The target was a DUF3081 domain-containing protein from Alteromonadales: MKNQLDVSGLLAAFNKISQYGQRTESGYKLDGIEASSDFDGYTVYLSDGVSQLTVFFHNKYQLDTPDNAASERLLNKLTYIQTHEY

The starting antibody Fv, numbered sequentially along each chain, was: VH: QVQLVQSGAEVAKPGTSVKLSCKASGYTSPLSGSQWVKQRPGQGLEWIGTILDPYNPKGYAQKFQGKATLTADKSSKTVYMHLSSLASEDSAVYYCARTEIEDDELRDYWGQGTSVTVSS VL: DIVMTQSHLSMSTSLGDPVSITCKASQDVGDKLAWYQQKPGQSPRRLIYSTSERQIGVPDRFTGSGAGTDFTFTISSVQAEDLAVYYCQQTGGRPLTFGGGTKLEIK

Co-folded model of the target and the binder:
């Protein structure tokens, strides 16, 4: 999949990880993706350990990633989680 | 939709303690937090602290260190605030509030408040 | 602690007029600022988060602006139901401090 998720898709993946994932020290983890949130109530994080998406609302996000291949791995996994039935 | 229902009013003597509760109905994300806010009669809002479900609290205002203790019971979707060594300045309304992510929007939920009156 | 200062304890306005309420932080909080409305006898309600983002269901007449240390909340045309106390809260640093509040009154 070449297209990036829109913010509503990213939040859908976040909600699935929080609902079906296993608890970690900082949040929940599902299929290699860890979801966590900031204490401020406005900011959520999605990470595969190599790349991190920081999600702000109203179609805003920030992707911290070392290269395009790493970013594609994270986004592909998020698309998988978004669509997979658990 | 989430609804927050707080425990009933408390009348207590100085030097005693009280435990307030805030119960959520409906689905709540385990990554959402519950903030607690104090308001004395005729005064402004004071942030007490926040507890992340299901984690222990990570943030108290310094003024409330040792005064307030936040805990959570995941199975009942209830958070608690314990106030120790009650004094007249602890007489206030105490609110709990949560932010939830629903349909890619932030939603803000507040309990109705619990009045605590400390009287000798 | 980051001190949040609302310079006016109260402000008077006429129905239909604009009003602006200011909030100043003692340290840079980025865009991590929220505005709350509290009507008499009611729980607070968040209207604005992240400086300028309206909560769902909040009318367009409510806006927020600013950055860093200086923030403004504006009601473009005051309605009767807007008479309340308005609080800012910063969430850029712990503890998550509130401003002292500004009561909106009608002339």
């Amino acid at each position: 999949m070449k297209n990036q998720l829109d913010v509503s898709g990213l939040l859908a993946a976040f909600n699935k990880i929080s609902q079906y994932g296993q608890r970690t020290e900082s949040g929940y983890k599902l299929d290699g993706i860890e979801a966590s949130s900031d204490f401020d109530g406005y900011t959520v994080y999605l990470s595969d350990g190599v790349s991190q998406l920081t999600v702000f609302f109203h179609n805003k996000y920030q992707l911290d990633t070392p290269d395009n291949a790493a970013s594609e791995r994270l986004l592909n996994k998020l698309t998988y989680i978004q669509t997979h039935e658990y | 939709q989430v609804q927050l229902v707080q425990s009933g009013a408390e009348v207590a003597k100085p030097g005693t303690s009280v435990k307030l509760s805030c119960k959520a109905s409906g689905y709540t994300s385990p990554l959402s937090g519950s903030q607690w806010v104090k308001q004395r009669p005729g005064q402004g809002l004071e942030w007490i602290g926040t507890i992340l479900d299901p984690y222990n609290p990570k943030g108290y205002a310094q003024k409330f260190q040792g005064k307030a203790t936040l805990t959570a019971d995941k199975s009942s979707k209830t958070v608690y605030m314990h106030l120790s060594s009650l004094a007249s300045e602890d007489s206030a309304v105490y609110y709990c509030a949560r932010t939830e992510i629903e349909d890619d929007e932030l939603r803000d939920y507040w309990g109705q408040g619990t009045s605590v009156t400390v009287s000798s | 602690d980051i001190v949040m200062t609302q310079s006016h304890l109260s402000m008077s306005t006429s129905l239909g007029d604009p009003v602006s309420i200011t909030c100043k932080a003692s340290q840079d909080v980025g865009d991590k600022l929220a505005w709350y409305q509290q009507k008499p006898g009611q729980s607070p309600r968040r209207l604005i988060y992240s400086t300028s983002e309206r909560q769902i269901g909040v009318p367009d007449r409510f806006t927020g602006s600013g950055a860093g240390t200086d923030f403004t909340f504006t009601i473009s045309s005051v309605q009767a139901e807007d008479l309340a106390v308005y609080y800012c809260q910063q969430t850029g640093g712990r503890p998550l401090t509130f401003g002292g509040g500004t009561k909106l009154e009608i002339k």

All structures and binding effects described here were predicted by a model, not measured in experiments.

The first mutant made two changes to the binder, heavy p.Leu31Gln + p.Gly59Ile. Leu31 had nestled among target Phe14, Ser18, Gly27, Tyr28, Ala35 and Ser36, its backbone hydrogen-bonded to Ser37, while Gly59 had grazed target Phe39. The predicted outcome for binding was a decline. The mutant could not be placed reliably on the target. Polar glutamine may have suited leucine's partly hydrophobic site poorly, though added bulk at position 59 could also have mattered. The starting design remained the parent sequence, the best so far and the base for further substitutions.

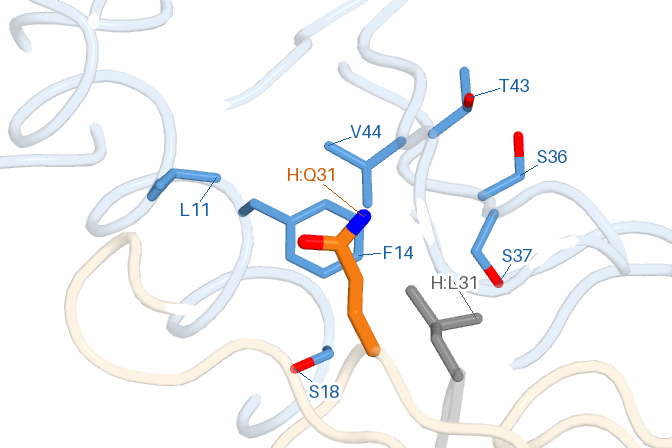
Heavy p.Leu31Gln is overlaid on the parent pose near target Phe14, Ser18 and Ser37, with the old side chain gray, the new one orange and target residues blue. In every panel, a dashed line is a polar contact in that particular model; the text counts only contacts that most of the models share.

The second mutant was heavy p.Glu105Ser + light p.Ala34Tyr. Glu105 had only brushed target His58, and Ala34 had made no lasting contact. Against the parent sequence, it lost on predicted binding and was dropped. No dependable complex emerged, so contacts could not explain the loss, although a large ring in place of alanine might have crowded its neighbors.

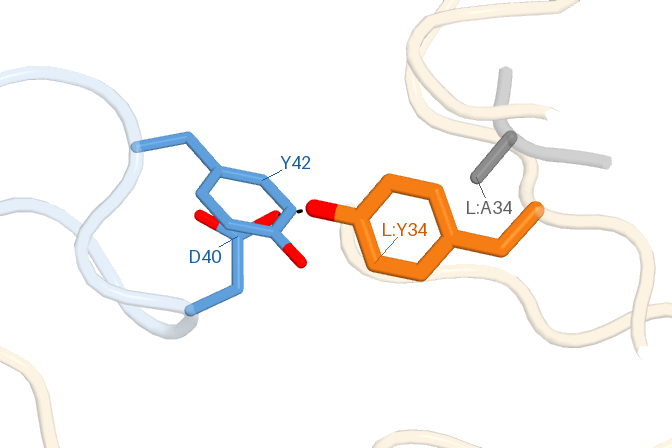
Light p.Ala34Tyr is shown with target Asp40 and Tyr42.

In heavy p.Pro30Glu + p.Leu52Tyr, the outgoing proline had rested against target Ser18 and Tyr28, and the leucine against target Phe39. Introduced into the parent sequence, the pair produced a loss in modelled binding and was not kept. Its position on the target was uncertain. Removing proline may have loosened the first heavy loop, or tyrosine may have been too broad beside Phe39.

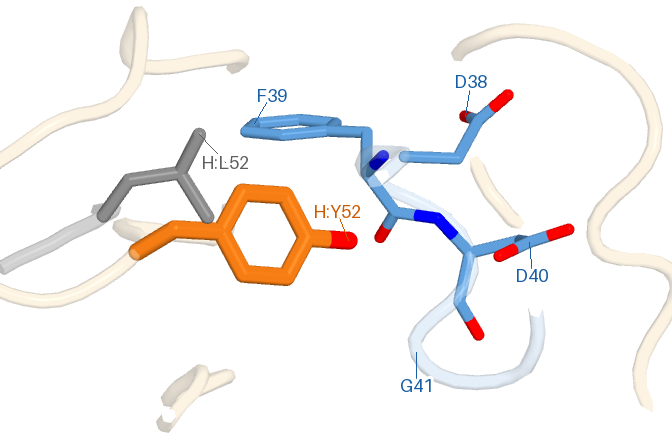
Heavy p.Leu52Tyr is overlaid on the parent pose beside target Asp38, Phe39 and Asp40.

Next came light p.Glu53Asp + p.Arg94Asn. Glu53 had hydrogen-bonded to target His58 and formed a salt bridge with target Lys60, while Arg94 had leaned on target Phe39. Computed against the parent sequence, the outcome was about flat for binding. The shorter Asp53 still touched His58 but made neither polar link, and Asn94 scarcely reached Phe39. Those interactions apparently contributed little, and the parent sequence stayed.

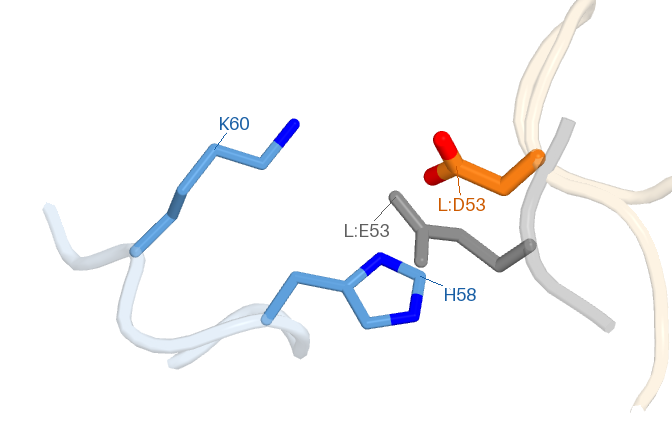
Light p.Glu53Asp is shown with target His58 and Lys60.

Light p.Lys32Arg + p.Thr91Ser altered two neighbors of target Asp40. Lys32 had formed a salt bridge with it and a hydrogen bond with target Thr43, and Thr91 had sat against it. When the binder took on both, the predicted result was an improvement in binding. Arg32 bridged to both target Asp38 and Asp40 and lay against Thr43 and Phe56, while Ser91 hydrogen-bonded to target Asp40 and Tyr42. Arginine's broad charged group can span two carboxylates, and serine may have had more room to aim its hydroxyl. Either could have helped, and both entered the parent sequence.

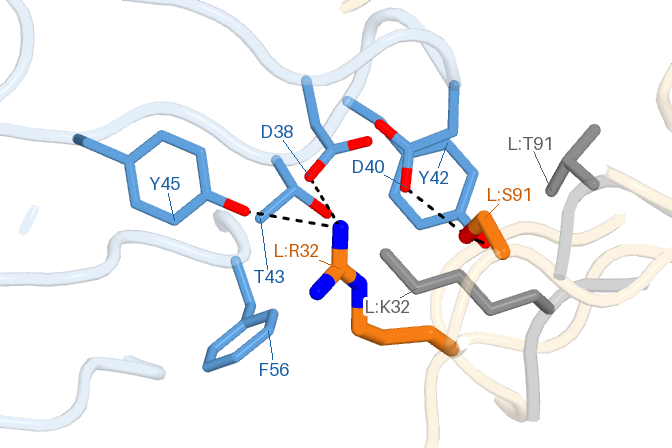
Light p.Lys32Arg + p.Thr91Ser is shown with target Asp38, Asp40, Tyr42, Thr43 and Phe56.

The sixth mutant changed the binder by heavy p.Pro54Asp + light p.Arg94Ile. Pro54 had touched target Arg23, Gly27 and Tyr28, and Arg94 now had a salt bridge to target Asp38 besides its Phe39 contact. The computed outcome for binding was essentially no change. Asp54 found no steady partner, and Ile94 kept only Phe39. The lost contacts seemed dispensable, but neither substitution was adopted.

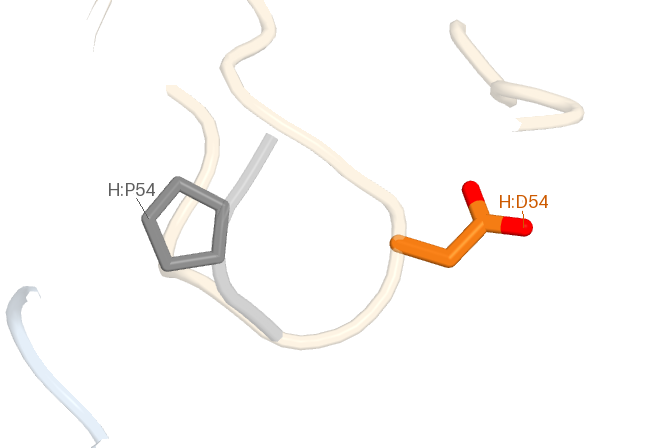
Heavy p.Pro54Asp is shown with the old binder laid onto the new pose and no target residue near enough to draw.

Heavy p.Leu31Arg + p.Tyr55Ile replaced the leucine lodged by target Phe14, Tyr28 and Ala35 and a tyrosine lying along target Arg23, Thr24 and Glu25. Against the parent sequence, this mutant lost heavily on predicted binding and was discarded. It had no trustworthy bound arrangement. Like glutamine earlier, arginine put a polar group into a site that probably preferred hydrocarbon, though Ile55 may have shared the blame.

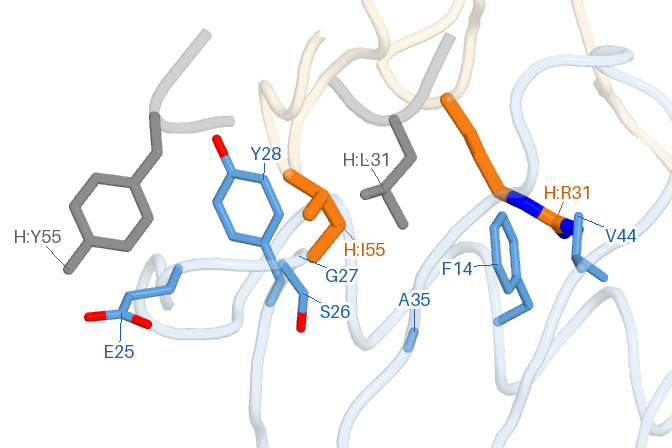
Heavy p.Leu31Arg + p.Tyr55Ile is overlaid on the parent pose near target Phe14, Glu25, Tyr28 and Ala35.

Heavy p.Thr99Trp + p.Asp104Gly fell in the third heavy loop, where Thr99 had touched target Gly41 and Asp104 had hydrogen-bonded to target Ser8. Introduced into the parent sequence, they produced a gain in modelled binding. Trp99 spread over target Ser37, Phe39, Asp40 and Gly41 and hydrogen-bonded to the Phe39 backbone. The Gly104 backbone bonded to target His58, although heavy Leu31 lost some packing. Because target Gly41 has no side chain, it plausibly left room for a flat indole ring, while the binder's new glycine may have let its loop adjust. Both were carried forward.

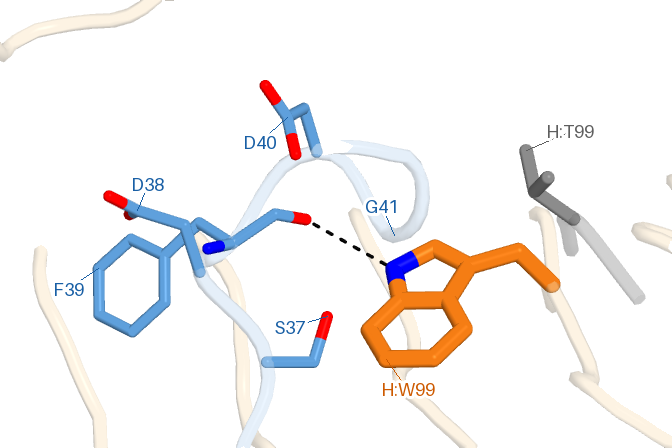
Heavy p.Thr99Trp is shown with the target stretch from Ser37 to Gly41.

The ninth mutant was light p.Ala34Phe + p.Arg94Lys. Ala34 had just reached target Tyr42, and Arg94 had engaged target Asp38 and Phe39. Computed against the parent sequence, the outcome was strongly negative for binding. Phe34 met target Asp40 and Tyr42, but Lys94 lacked the salt bridge, and heavy Trp47 and Trp99 lost target Phe39 and Ser37, respectively. Since position 94 had tolerated other replacements, the likelier cause was an aromatic ring at 34 disturbing the fit, as tyrosine might have done. The pair was rejected.

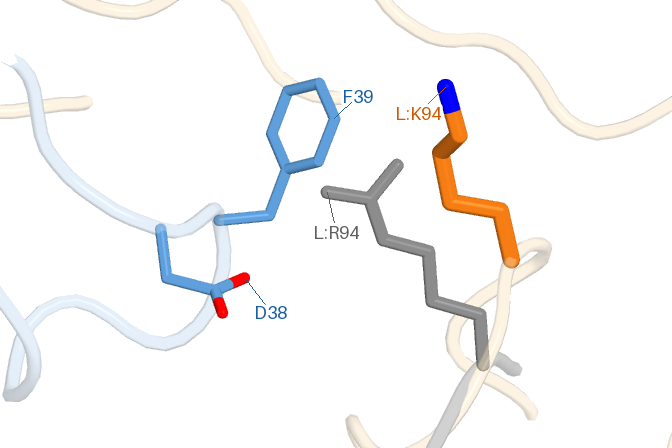
Light p.Arg94Lys is shown with target Asp38 and Phe39.

The binder was then changed by heavy p.Tyr55Gln + p.Glu102Gln. Tyr55 had lain against target Thr24 and Glu25, and Glu102 had skimmed target Asn15. The predicted outcome for binding was a decline, so the parent sequence stood. Both glutamines kept those contacts, and Gln55 added target Arg23, leaving no local explanation. Farther away, light Arg32 lost its bonds to target Asp40 and Thr43, which suggested a wider shift in the fit.

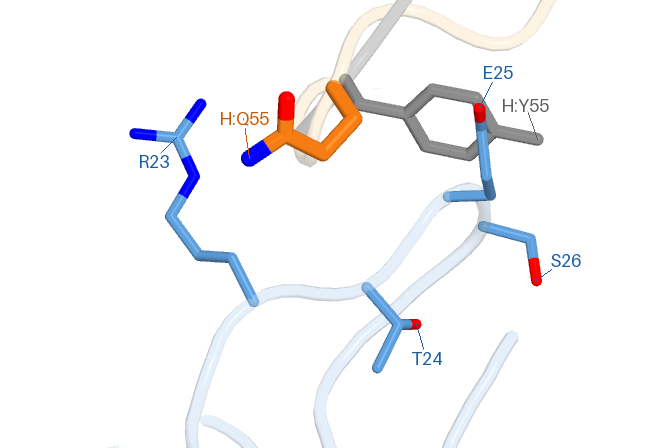
Heavy p.Tyr55Gln is shown with target Arg23, Thr24 and Glu25.

Light p.Arg32His + p.Ser91Leu exchanged the arginine paired with target Asp38 and Asp40 and the serine bonded to target Asp40 and Tyr42. Against the parent sequence, it lost by a wide margin on predicted binding and was set aside. The model gave no convincing complex. Histidine is shorter than arginine and mostly uncharged, and leucine has no hydroxyl, so the target's acidic loop was probably left without suitable partners.

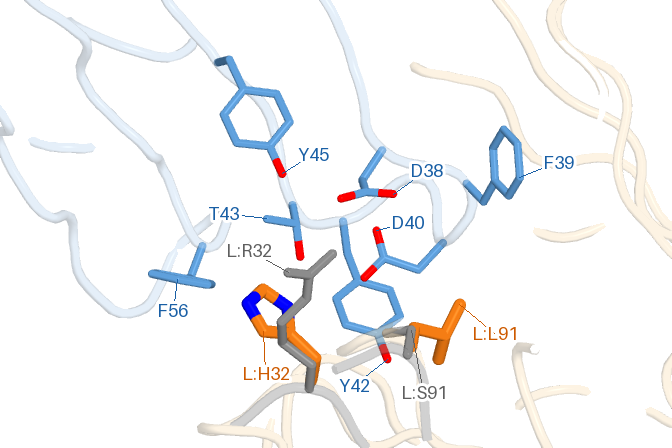
Light p.Arg32His + p.Ser91Leu is overlaid on the parent pose near target Asp38, Asp40, Tyr42 and Thr43.

In heavy p.Trp99His + p.Leu106Tyr, the tryptophan had covered target Ser37 and Phe39 through Gly41, and the leucine had fitted against target Gly41, Tyr42 and Phe57. Introduced into the parent sequence, the substitutions produced a large loss in computed binding. His99 reached only Gly41. Tyr106 kept both aromatic partners and bonded to the Tyr42 backbone, but heavy Ile101 parted from Phe57. Shrinking one side chain while enlarging the other likely spoiled the match in shape, and neither was retained.

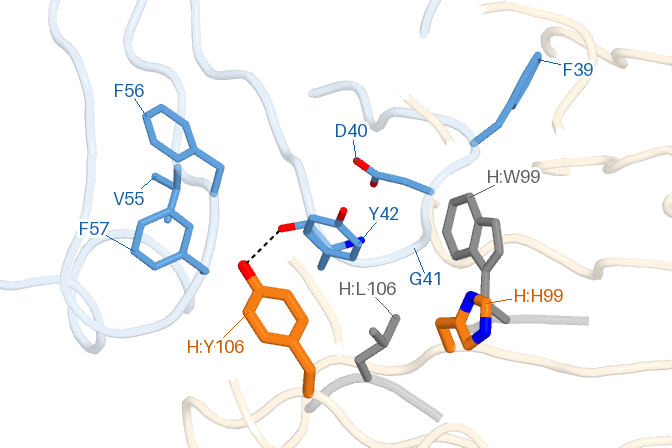
Heavy p.Trp99His + p.Leu106Tyr is shown with target Phe39, Gly41, Tyr42 and Phe57.

The thirteenth mutant was heavy p.Pro54Met + light p.Ser91Leu. Pro54 had touched target Gly27 and Tyr28, with a backbone bond to target Arg23, and Ser91 had bonded to target Asp40 and Tyr42. Computed against the parent sequence, the outcome was sharply negative for binding, and the mutant was dropped. Met54 kept similar packing, with its backbone bonded to Tyr28, whereas Leu91 abutted Asp40 without either hydrogen bond. Leu91 had now appeared in two large losses, suggesting a cost for placing hydrocarbon against that carboxylate.

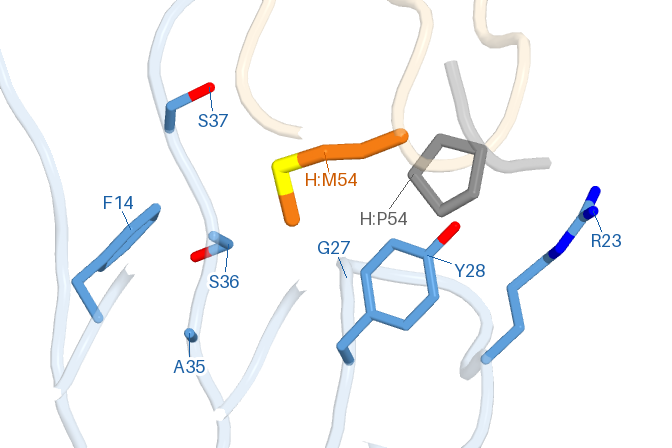
Heavy p.Pro54Met is shown with target Arg23, Gly27 and Tyr28.

Heavy p.Leu52Lys + p.Tyr55Lys replaced a leucine resting on target Phe39 and the tyrosine beside target Thr24 and Glu25. When the binder took on both, the predicted result was an improvement in binding. Lys52 hydrogen-bonded to the backbone and side chain of target Ser37, Lys55 lay against target Arg23, and heavy Leu31 regained target Gly27 and Tyr28. Lysine's reach may have let position 52 find polar partners unavailable to leucine or a rigid tyrosine ring. The two substitutions were not tested apart, and both joined the parent sequence.

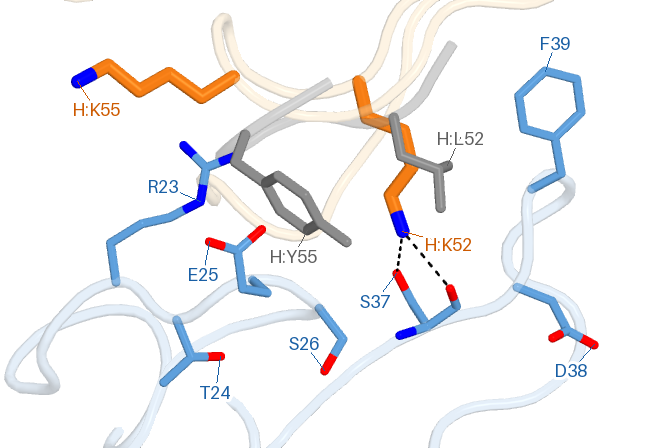
Heavy p.Leu52Lys + p.Tyr55Lys is shown with target Arg23, Glu25, Ser37 and Phe39.

Another change to the binder was light p.Arg32Lys + p.Arg94Gln. Arg32 had engaged target Asp38, Asp40, Tyr42 and Thr43, and Arg94 had rested on target Phe39. The modelled outcome for binding was a steep decline, leaving the parent sequence in place. Lys32 kept both salt bridges and the Thr43 bond, Gln94 hardly met Phe39, and some heavy-chain packing disappeared. Earlier tolerance at 94 hinted that arginine's shape mattered at 32, but the contacts did not account well for so large a loss.

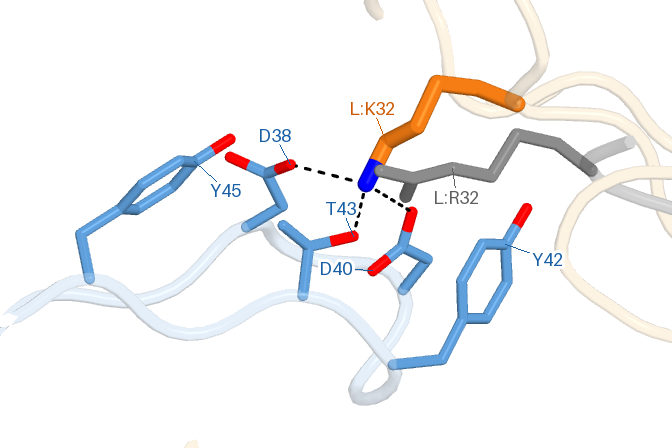
Light p.Arg32Lys is shown with target Asp38, Asp40, Tyr42 and Thr43.

Heavy p.Gly33Ser + p.Pro54Trp involved two residues that by then had no consistent target contact. Against the parent sequence, the mutant roughly tied on predicted binding and was not adopted. Ser33 touched target Phe39 and bonded to its backbone, but heavy Trp47 lost that same residue, perhaps cancelling the benefit. Trp54 found no lasting partner despite its size.

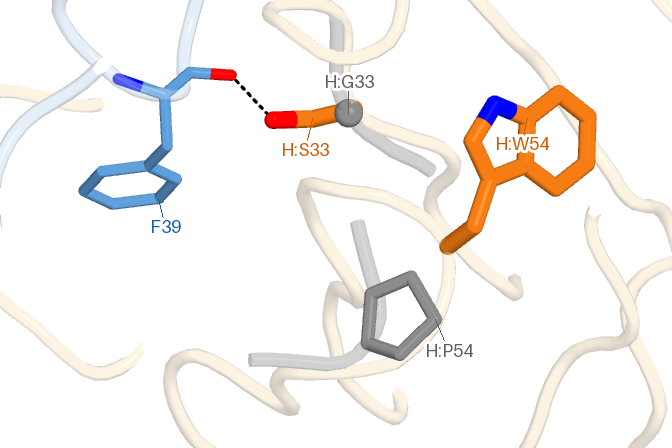
Heavy p.Gly33Ser + p.Pro54Trp is shown with target Phe39.

The best design overall was the fourteenth mutant, carrying heavy p.Leu52Lys + p.Tyr55Lys + p.Thr99Trp + p.Asp104Gly and light p.Lys32Arg + p.Thr91Ser. It was predicted to bind far better than the start, with moderate confidence in its interface.

Its sequence was: VH: QVQLVQSGAEVAKPGTSVKLSCKASGYTSPLSGSQWVKQRPGQGLEWIGTIKDPKNPKGYAQKFQGKATLTADKSSKTVYMHLSSLASEDSAVYYCARWEIEDGELRDYWGQGTSVTVSS VL: DIVMTQSHLSMSTSLGDPVSITCKASQDVGDRLAWYQQKPGQSPRRLIYSTSERQIGVPDRFTGSGAGTDFTFTISSVQAEDLAVYYCQQSGGRPLTFGGGTKLEIK

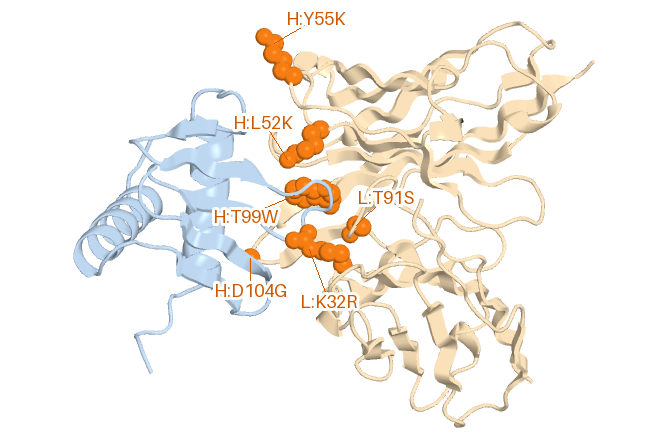
The whole final complex is shown with the target pale blue, the binder pale orange and side chains that differ from the start as orange spheres.

The predictions favored a binder that surrounded the target stretch from Ser37 to Thr43. On the light chain, that meant arginine at 32 for target Asp38 and Asp40, and a small hydroxyl side chain at 91. On the heavy chain, it meant a broad tryptophan at 99 over target Gly41 and a long hydrogen-bond donor, lysine, at 52 for target Ser37. These arrived with heavy Gly104 and Lys55, respectively, so the credit belonged to pairs. Hydrophobic residues flanked this center, with heavy Leu31 against target Phe14 and Tyr28, heavy Ile101 against target Leu11, Phe14 and Phe57, and heavy Leu106 against target Tyr42 and Phe57.

Heavy 54 and light 53 and 94 tolerated some variation. Although every substitution was judged with a partner, the predictions argued against polar or charged residues at heavy 31, aromatic rings at light 34, leucine at light 91, replacing light Arg32 even with lysine, and combining a smaller ring at heavy 99 with a bulkier side chain at heavy 106.